# A minibinder against inosine/xanthosine triphosphatase

The starting design is a 66-residue helical minibinder that rests its first and third helices against an inosine/xanthosine triphosphatase from Pseudomonadota.

Target: MATIVVASKNPVKVGAVEEAFRAMMPEGDLAFVPVEVDSGVPDQPMGDEETRLGAITRAENARFVQTNAQFCVGLEGGIAVVEGQAYTFAWMAILDQAGTLSTSRSLMLPLPSEIMERVQAGVELGHAIDEVFGTTNIKHKGGAFGIFTDNRLTRKSVYVDTLIAALVPFTNPVFGSA

Starting binder: MTVEDRLRDLVQQYHAVAAAGADREALERLKRELKALFDSSPGLSPQVERIFAFYLREMEEDIAAQ

Folding the sequences together gives this model.
Amino acid sequence: MATIVVASKNPVKVGAVEEAFRAMMPEGDLAFVPVEVDSGVPDQPMGDEETRLGAITRAENARFVQTNAQFCVGLEGGIAVVEGQAYTFAWMAILDQAGTLSTSRSLMLPLPSEIMERVQAGVELGHAIDEVFGTTNIKHKGGAFGIFTDNRLTRKSVYVDTLIAALVPFTNPVFGSA
Amino acid sequence: MTVEDRLRDLVQQYHAVAAAGADREALERLKRELKALFDSSPGLSPQVERIFAFYLREMEEDIAAQ
Repeated sequence: MATIVVASKNPVKVGAVEEAFRAMMPEGDLAFVPVEVDSGVPDQPMGDEETRLGAITRAENARFVQTNAQFCVGLEGGIAVVEGQAYTFAWMAILDQAGTLSTSRSLMLPLPSEIMERVQAGVELGHAIDEVFGTTNIKHKGGAFGIFTDNRLTRKSVYVDTLIAALVPFTNPVFGSA
Repeated sequence: MTVEDRLRDLVQQYHAVAAAGADREALERLKRELKALFDSSPGLSPQVERIFAFYLREMEEDIAAQ
């Protein structure tokens, strides 16, 4: 049995990790253990570097507290501004028992200015969406991805695809056939 | 048993208590033990110091939510 530690208790993140690992390791006997860990970055990371660092730090801190895990997975959502347009995205970090790290970034979704104004005023993205659109606890549901695409994308489906990409170096022998 | 091993043990106990309904007295005991360990452990790496600070804060928040 392989233990996969998920560095978050958010059910969308946990479910995405389960789906991605079962897709890429269909013969594996997998157990998923969610834990709360420090991200080492602000609650709303800004830019690729800070968001990626948050994902990596979560995976590293999970490995520190659960030394017998075969994989530790960090997921961190962030916001970047490119040429005046705000986008949301997430970074994924997968750390194996040997200390090998793989990271991948999700697609970026444009954010409306009303959301960005609240984020710049210090409101976390999920709360900002809830305020503008009258939703409750959207970060545990489809998130910005779901609400703005009429559920053609969801937070979970985007995370699953990104995690599958991050799993490639561990599952494709071309990366580690030596 | 190293400081890091003792920290891991306390964190694992915390996760178990939190999962079992976050009994206030158990949380307060764990917080006291974690604080005592931190206070008696000089020369910690920045990563380990942040882990101590994080779980002390989490325990404080859980206790306050009682």

The binder covers two neighbouring patches. On a target helix, Phe64 is surrounded by the binder's Glu4, Leu7, Arg8, Val48 and Ile51, while Arg8 and Gln12 hydrogen-bond to the backbone of target Phe64 and Val65, respectively. Along a target loop running from Val35 to Asp38, binder Phe54 lies flat and Tyr55 bonds to the backbone of Glu36.

Every structure here, and every gain, loss or tie, is a computed estimate rather than a measurement. Each variant is built on the best design so far, the template, and compared with it. Mutated positions always belong to the binder.

## The rim near target Asn61

The first variant is H15Q/S45D/Q47R. His15 packs on target Val35, Ser45 sits in a loop with no lasting contact, and Gln47 hydrogen-bonds to target Asn61. Our model estimates that the combination boosts binding, and it becomes the template. Gln15 stays on Val35 and Asp45 stays clear, while Arg47 keeps the Asn61 bond and also reaches target Glu60. A long cation beside an acid plausibly helps, though the three mutations cannot be separated.

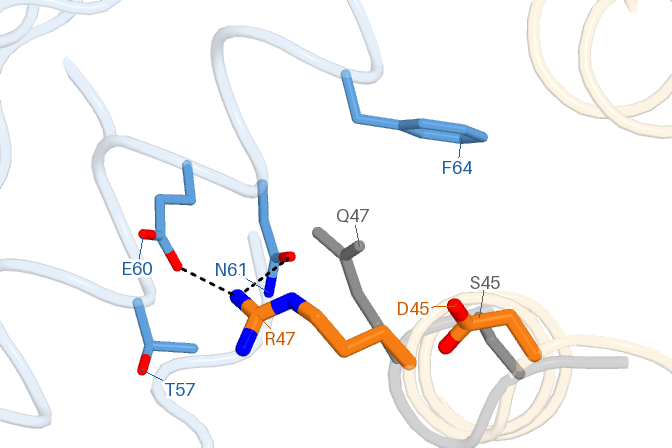
Q47R and S45D with target Thr57, Glu60, Asn61 and Phe64; in close-ups, old side chains are gray, new ones orange and target residues blue. Here and below, any dashes link polar atoms that lie close in one sampled model; the text follows the consensus of the predictions, so the two can differ.

R47Q/E58N reverts that arginine and neutralizes Glu58, which grazes target Glu36. The result is probably indistinguishable from the template in predicted affinity. Gln47 keeps the Asn61 bond but loses Glu60, and Asn58 still only grazes Glu36. Either both changes matter little or they cancel.

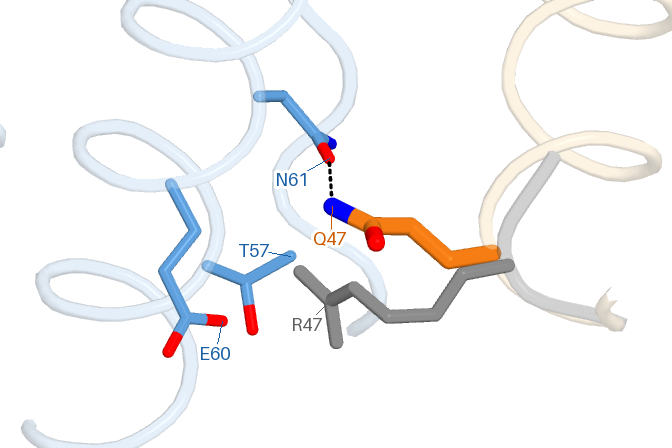
R47Q with target Thr57, Glu60 and Asn61.

## Helix 1 and target Phe64

E4W/Q15A/E58Y replaces residues touching target Phe64, Val35 and, lightly, Glu36. Predicted affinity goes down sharply. No reliable pose emerges, so two bulky rings and a truncation remain joint suspects.

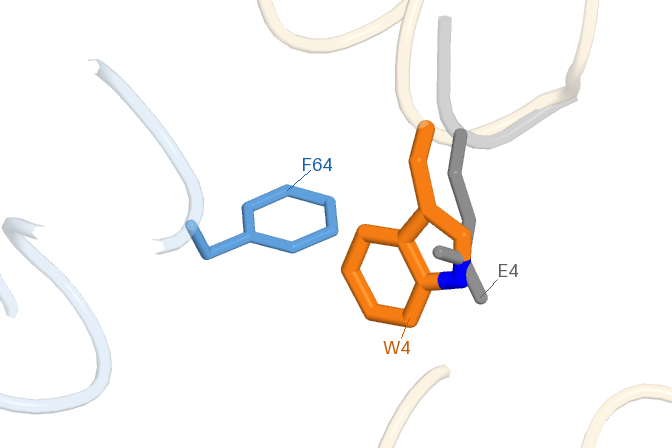
E4W near target Phe64, overlaid on the template's pose.

L7N/R47W changes a leucine packed on Phe64 and the arginine beside Glu60 and Asn61. The model estimates much weaker binding and cannot place the binder with confidence. A polar amide is probably a poor partner for a phenyl ring, and tryptophan may not fit the polar rim.

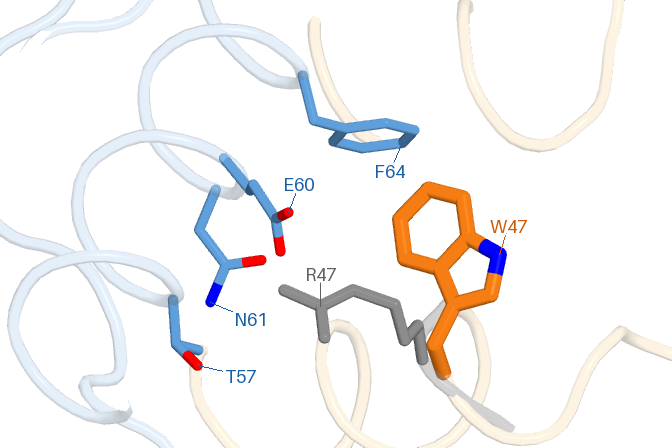
R47W overlaid on the template's pose, with target Thr57, Glu60, Asn61 and Phe64.

In R8M/Q15I, the outgoing arginine bonds to the Phe64 backbone and packs on target Val65 and Thr67, while the glutamine lies on Val35. This variant is expected to bind far more loosely than the template, and its pose is uncertain. Methionine has comparable length but cannot donate arginine's hydrogen bond, which may be part of the cost.

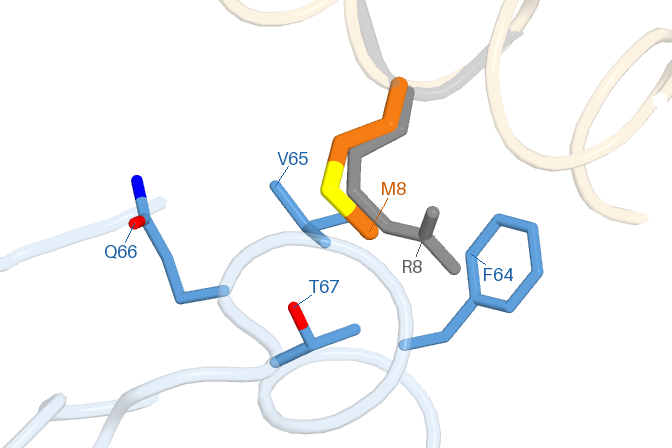
R8M overlaid on the template's pose, with target Phe64, Val65, Gln66 and Thr67.

L7A/R47Q shortens the leucine on Phe64 and again removes the arginine by Glu60. Computed affinity falls steeply, leaving no dependable pose. Since this same template tolerated R47Q alongside E58N, suspicion rests mainly on lost nonpolar packing at position 7.

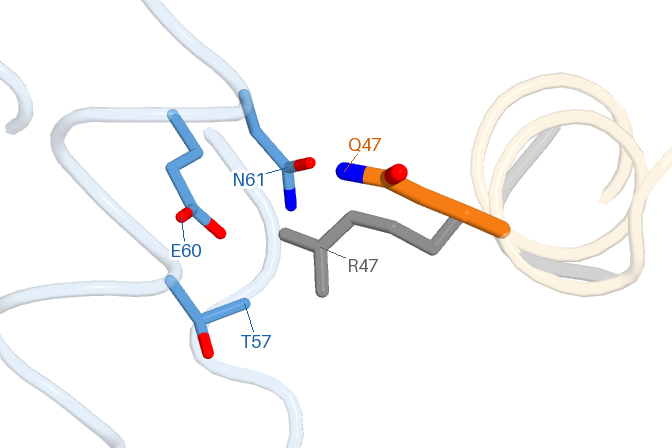
R47Q beside target Thr57, Glu60 and Asn61.

## Target Glu36 and the binder's outer surface

V11A/E58K trims a valine packed on target Val65 and reverses the charge next to Glu36. The model estimates improved binding, and both mutations carry forward. Lys58 forms a salt bridge with Glu36, while Ala11 only brushes Val65. Elsewhere, Gln15 gains a bond to the Glu36 backbone, Arg8 packs on Phe64, and Ile51 leaves Asn61. Turning repulsion into attraction is the natural explanation, although the smaller alanine may also let helix 1 settle.

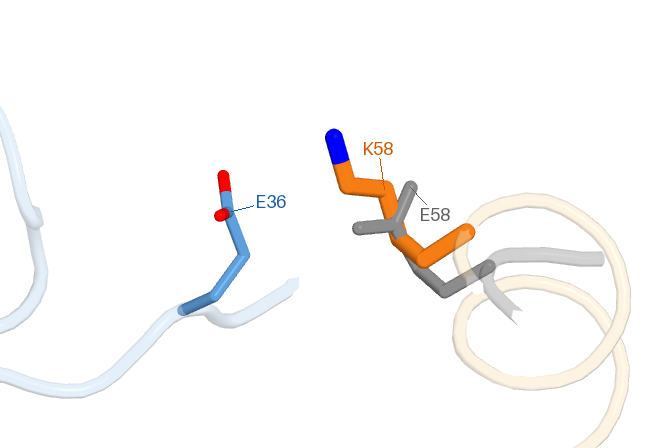
E58K with target Glu36.

A16Q/A22G changes two alanines, in helix 1 and the following loop, that have no stable hold on the target. Modelled binding is about the same as the template's. Neither new residue makes contact. Binder Arg50 gains a salt bridge to target Asp38 and Glu4 leaves Phe64, with no net effect.

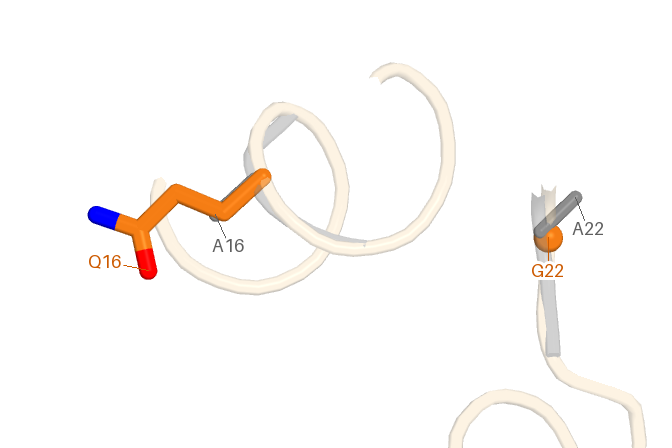
A16Q and A22G, with no target residue near enough to draw.

D62E/I63L makes conservative swaps at the end of helix 3, where neither residue engages the target. Predicted affinity holds steady. Both replacements stay off the interface, and although Arg50 bridges to Asp38 and packs on target Gly40, the template stands.

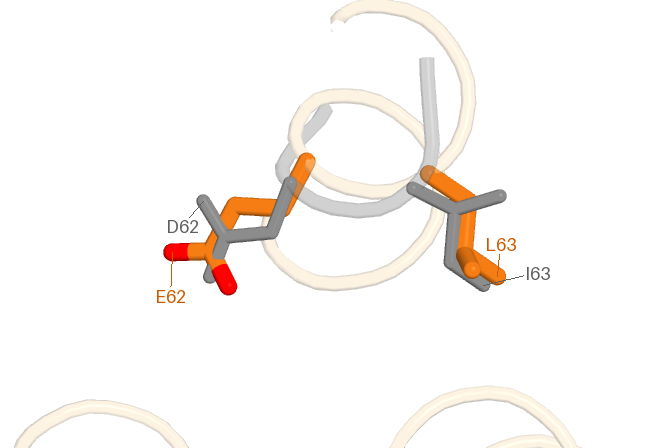
D62E and I63L, with no target residue close enough to show.

## Across both patches

L7M/F54L alters the leucine on Phe64 and the phenylalanine spanning target Glu36, Val37 and Asp38. The model estimates a large loss of binding and finds no trustworthy pose. Both replacements are hydrophobic, so shape probably matters at one or both sites: methionine lacks leucine's branch, and leucine lacks the flat ring.

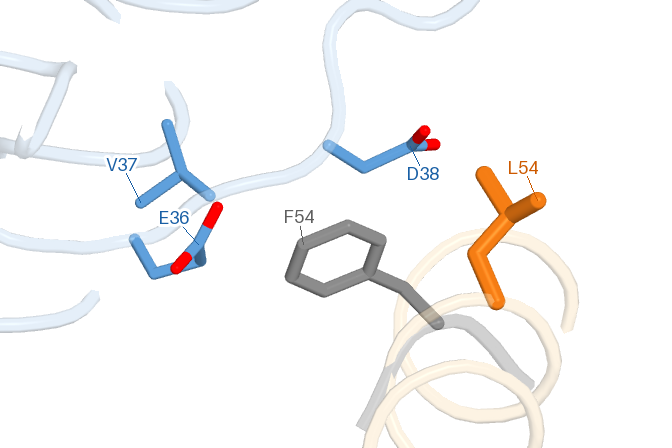
F54L overlaid on the template's pose, with target Glu36, Val37 and Asp38.

R8Y/Y14F/R50N replaces the arginine bonded to the Phe64 backbone, along with residues that lightly touch Glu36 and Asp38. It is predicted to be a much looser binder than the template, with no well-defined pose. As with methionine, losing Arg8's guanidinium is a plausible cause, but the other mutations remove polar groups or charge too.

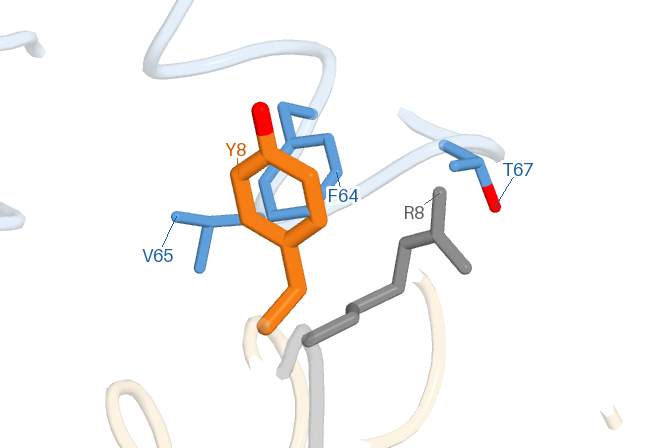
R8Y overlaid on the template's pose, with target Phe64, Val65 and Thr67.

## The edges of the interface

S40A/R47Q pairs a helix 2 serine away from the target with Arg47, which in this template only skims Phe64. Expected affinity goes down. Neither Ala40 nor Gln47 holds a contact, and so small a change at the interface does not explain the loss.

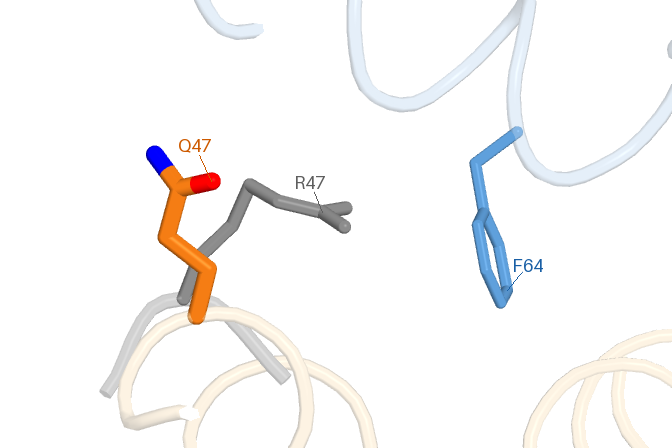
R47Q with target Phe64.

A19R/R47L changes an alanine grazing target Lys9 and that same arginine by Phe64. The model estimates greatly diminished binding, and the binder's placement becomes unreliable. Arginine near a lysine could be unfavorable, as could leucine on a polar rim.

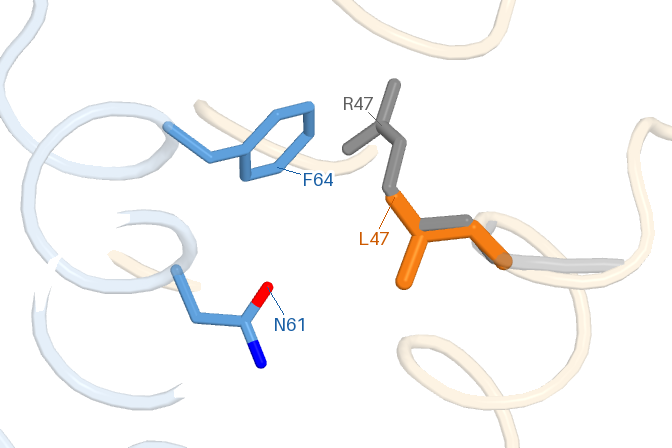
R47L overlaid on the template's pose, with target Asn61 and Phe64.

A20G/E25A/D62E involves three residues without lasting target contacts. It is expected to bind about as well as the template. Gly20 and Ala25 remain clear, while Glu62 comes near the like-charged Glu36 with no evident net penalty.

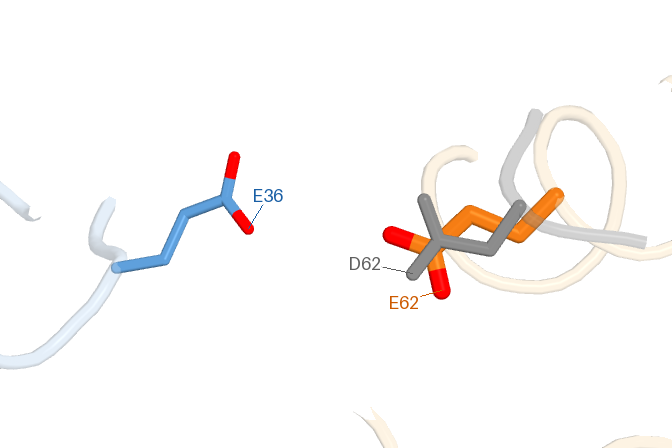
D62E with target Glu36.

## The Phe64 pocket and the acidic loop

E4F/L7E/K58E replaces two residues packed on Phe64 and the lysine bridging to Glu36. Predicted affinity drops heavily, and no convincing pose remains. One new carboxylate would face a phenyl ring and the other an acid, so both patches probably suffer.

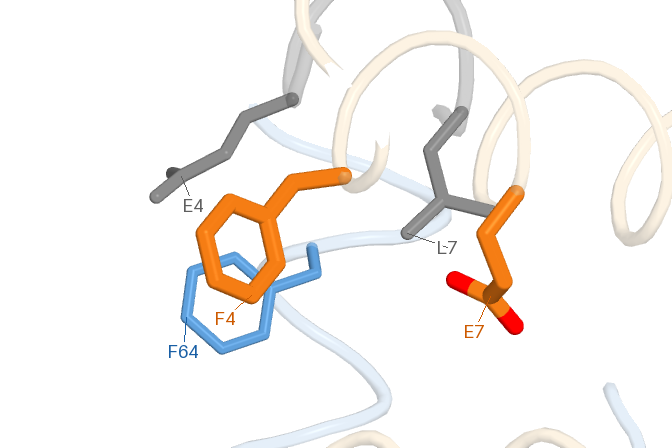
E4F and L7E with target Phe64.

A19R/R50N changes the light contacts with target Lys9 and Asp38. The model estimates reduced binding. Arg19 brushes target Pro34 instead, and Asn50 loses touch with the target. Removing a cation near Asp38 may contribute. The milder loss here also suggests that A19R alone does not account for the collapse of A19R/R47L.

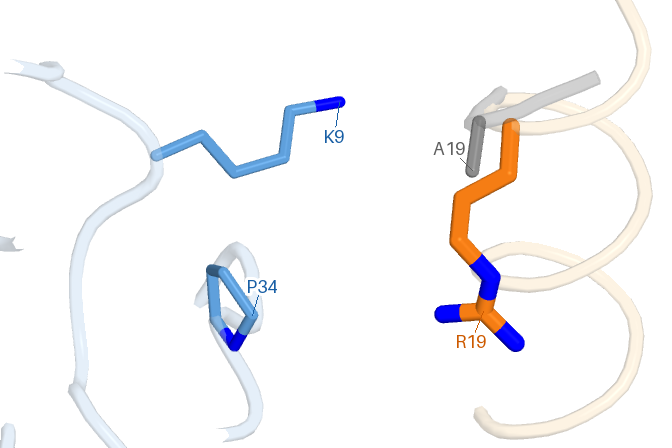
A19R with target Lys9 and Pro34.

M59T/D62E changes two helix 3 residues that make no consistent target contact. This variant is predicted to bind more tightly and becomes the template. Thr59 stays off the target, Glu62 lies near Glu36, and binder Tyr14 gains a hydrogen bond to Glu36. D62E appeared in two neutral variants, which points toward M59T or the pairing, perhaps acting indirectly through helix packing.

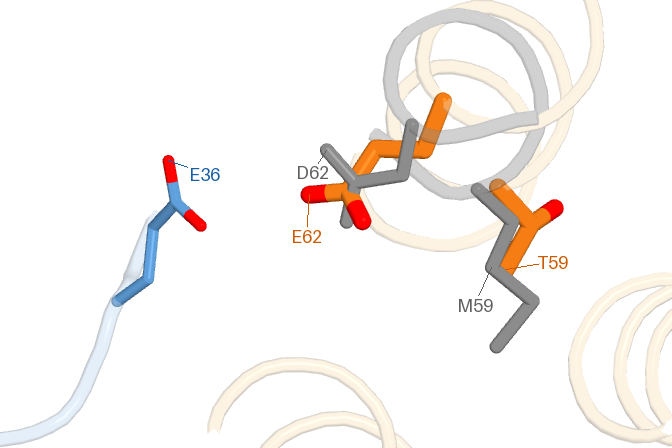
D62E and M59T with target Glu36.

Q15I/R47F/F54W replaces the glutamine that packs on Val35 and bonds to the Glu36 backbone, the arginine skimming Phe64, and the ring lying along the loop. Computed affinity goes down sharply. Ile15 keeps Val35 but cannot make the bond, Phe47 packs on Phe64, and Trp54 covers the same loop residues. Binder Phe52 and Tyr55 gain packing on Phe64 and Val65, respectively, but Leu7 leaves Phe64, Tyr14 loses its bond, and Glu62 moves away from Glu36. The extra bulk seems to shift the binder at the expense of better-matched contacts.

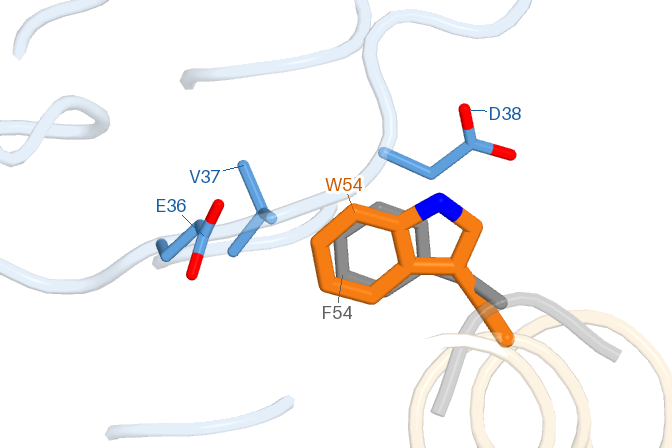
F54W with target Glu36, Val37 and Asp38.

## What the target asks of a binder

The best design is the M59T/D62E variant, which carries V11A/H15Q/S45D/Q47R/E58K/M59T/D62E relative to the start. It is predicted to bind far better than the starting design, with a confidently modelled interface.

Final binder: MTVEDRLRDLAQQYQAVAAAGADREALERLKRELKALFDSSPGLDPRVERIFAFYLRKTEEEIAAQ

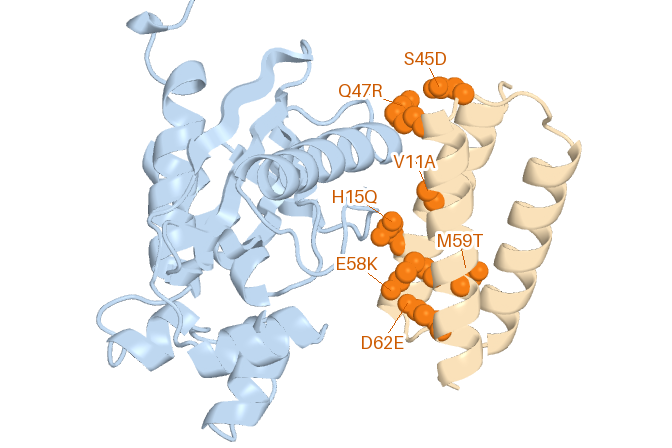
The final complex, with the target pale blue, the binder pale orange and side chains that differ from the start as orange spheres.

At the target helix, the predictions favor branched aliphatic side chains, Leu7 and Ile51, against Phe64, with Arg8 and Gln12 bonding to the nearby backbone. Every variant replacing Leu7 or Arg8 fares far worse, though always with other mutations present.

At the acidic loop, they favor Phe54 lying across Glu36 to Asp38, Gln15 and Tyr55 bonding to the Glu36 backbone, and Tyr14 bonding to that residue too. Cations complete the match, with Lys58 opposite Glu36 and Arg50 opposite Asp38.

The predictions argue against an acid at position 58, a smaller or larger replacement for Phe54, nonpolar residues at 15, and hydrophobic ones at 47, again judged from combined mutations. Overall, they favor a snug nonpolar fit around Phe64, bordered by hydrogen-bond donors and positive charge, over added hydrophobic bulk.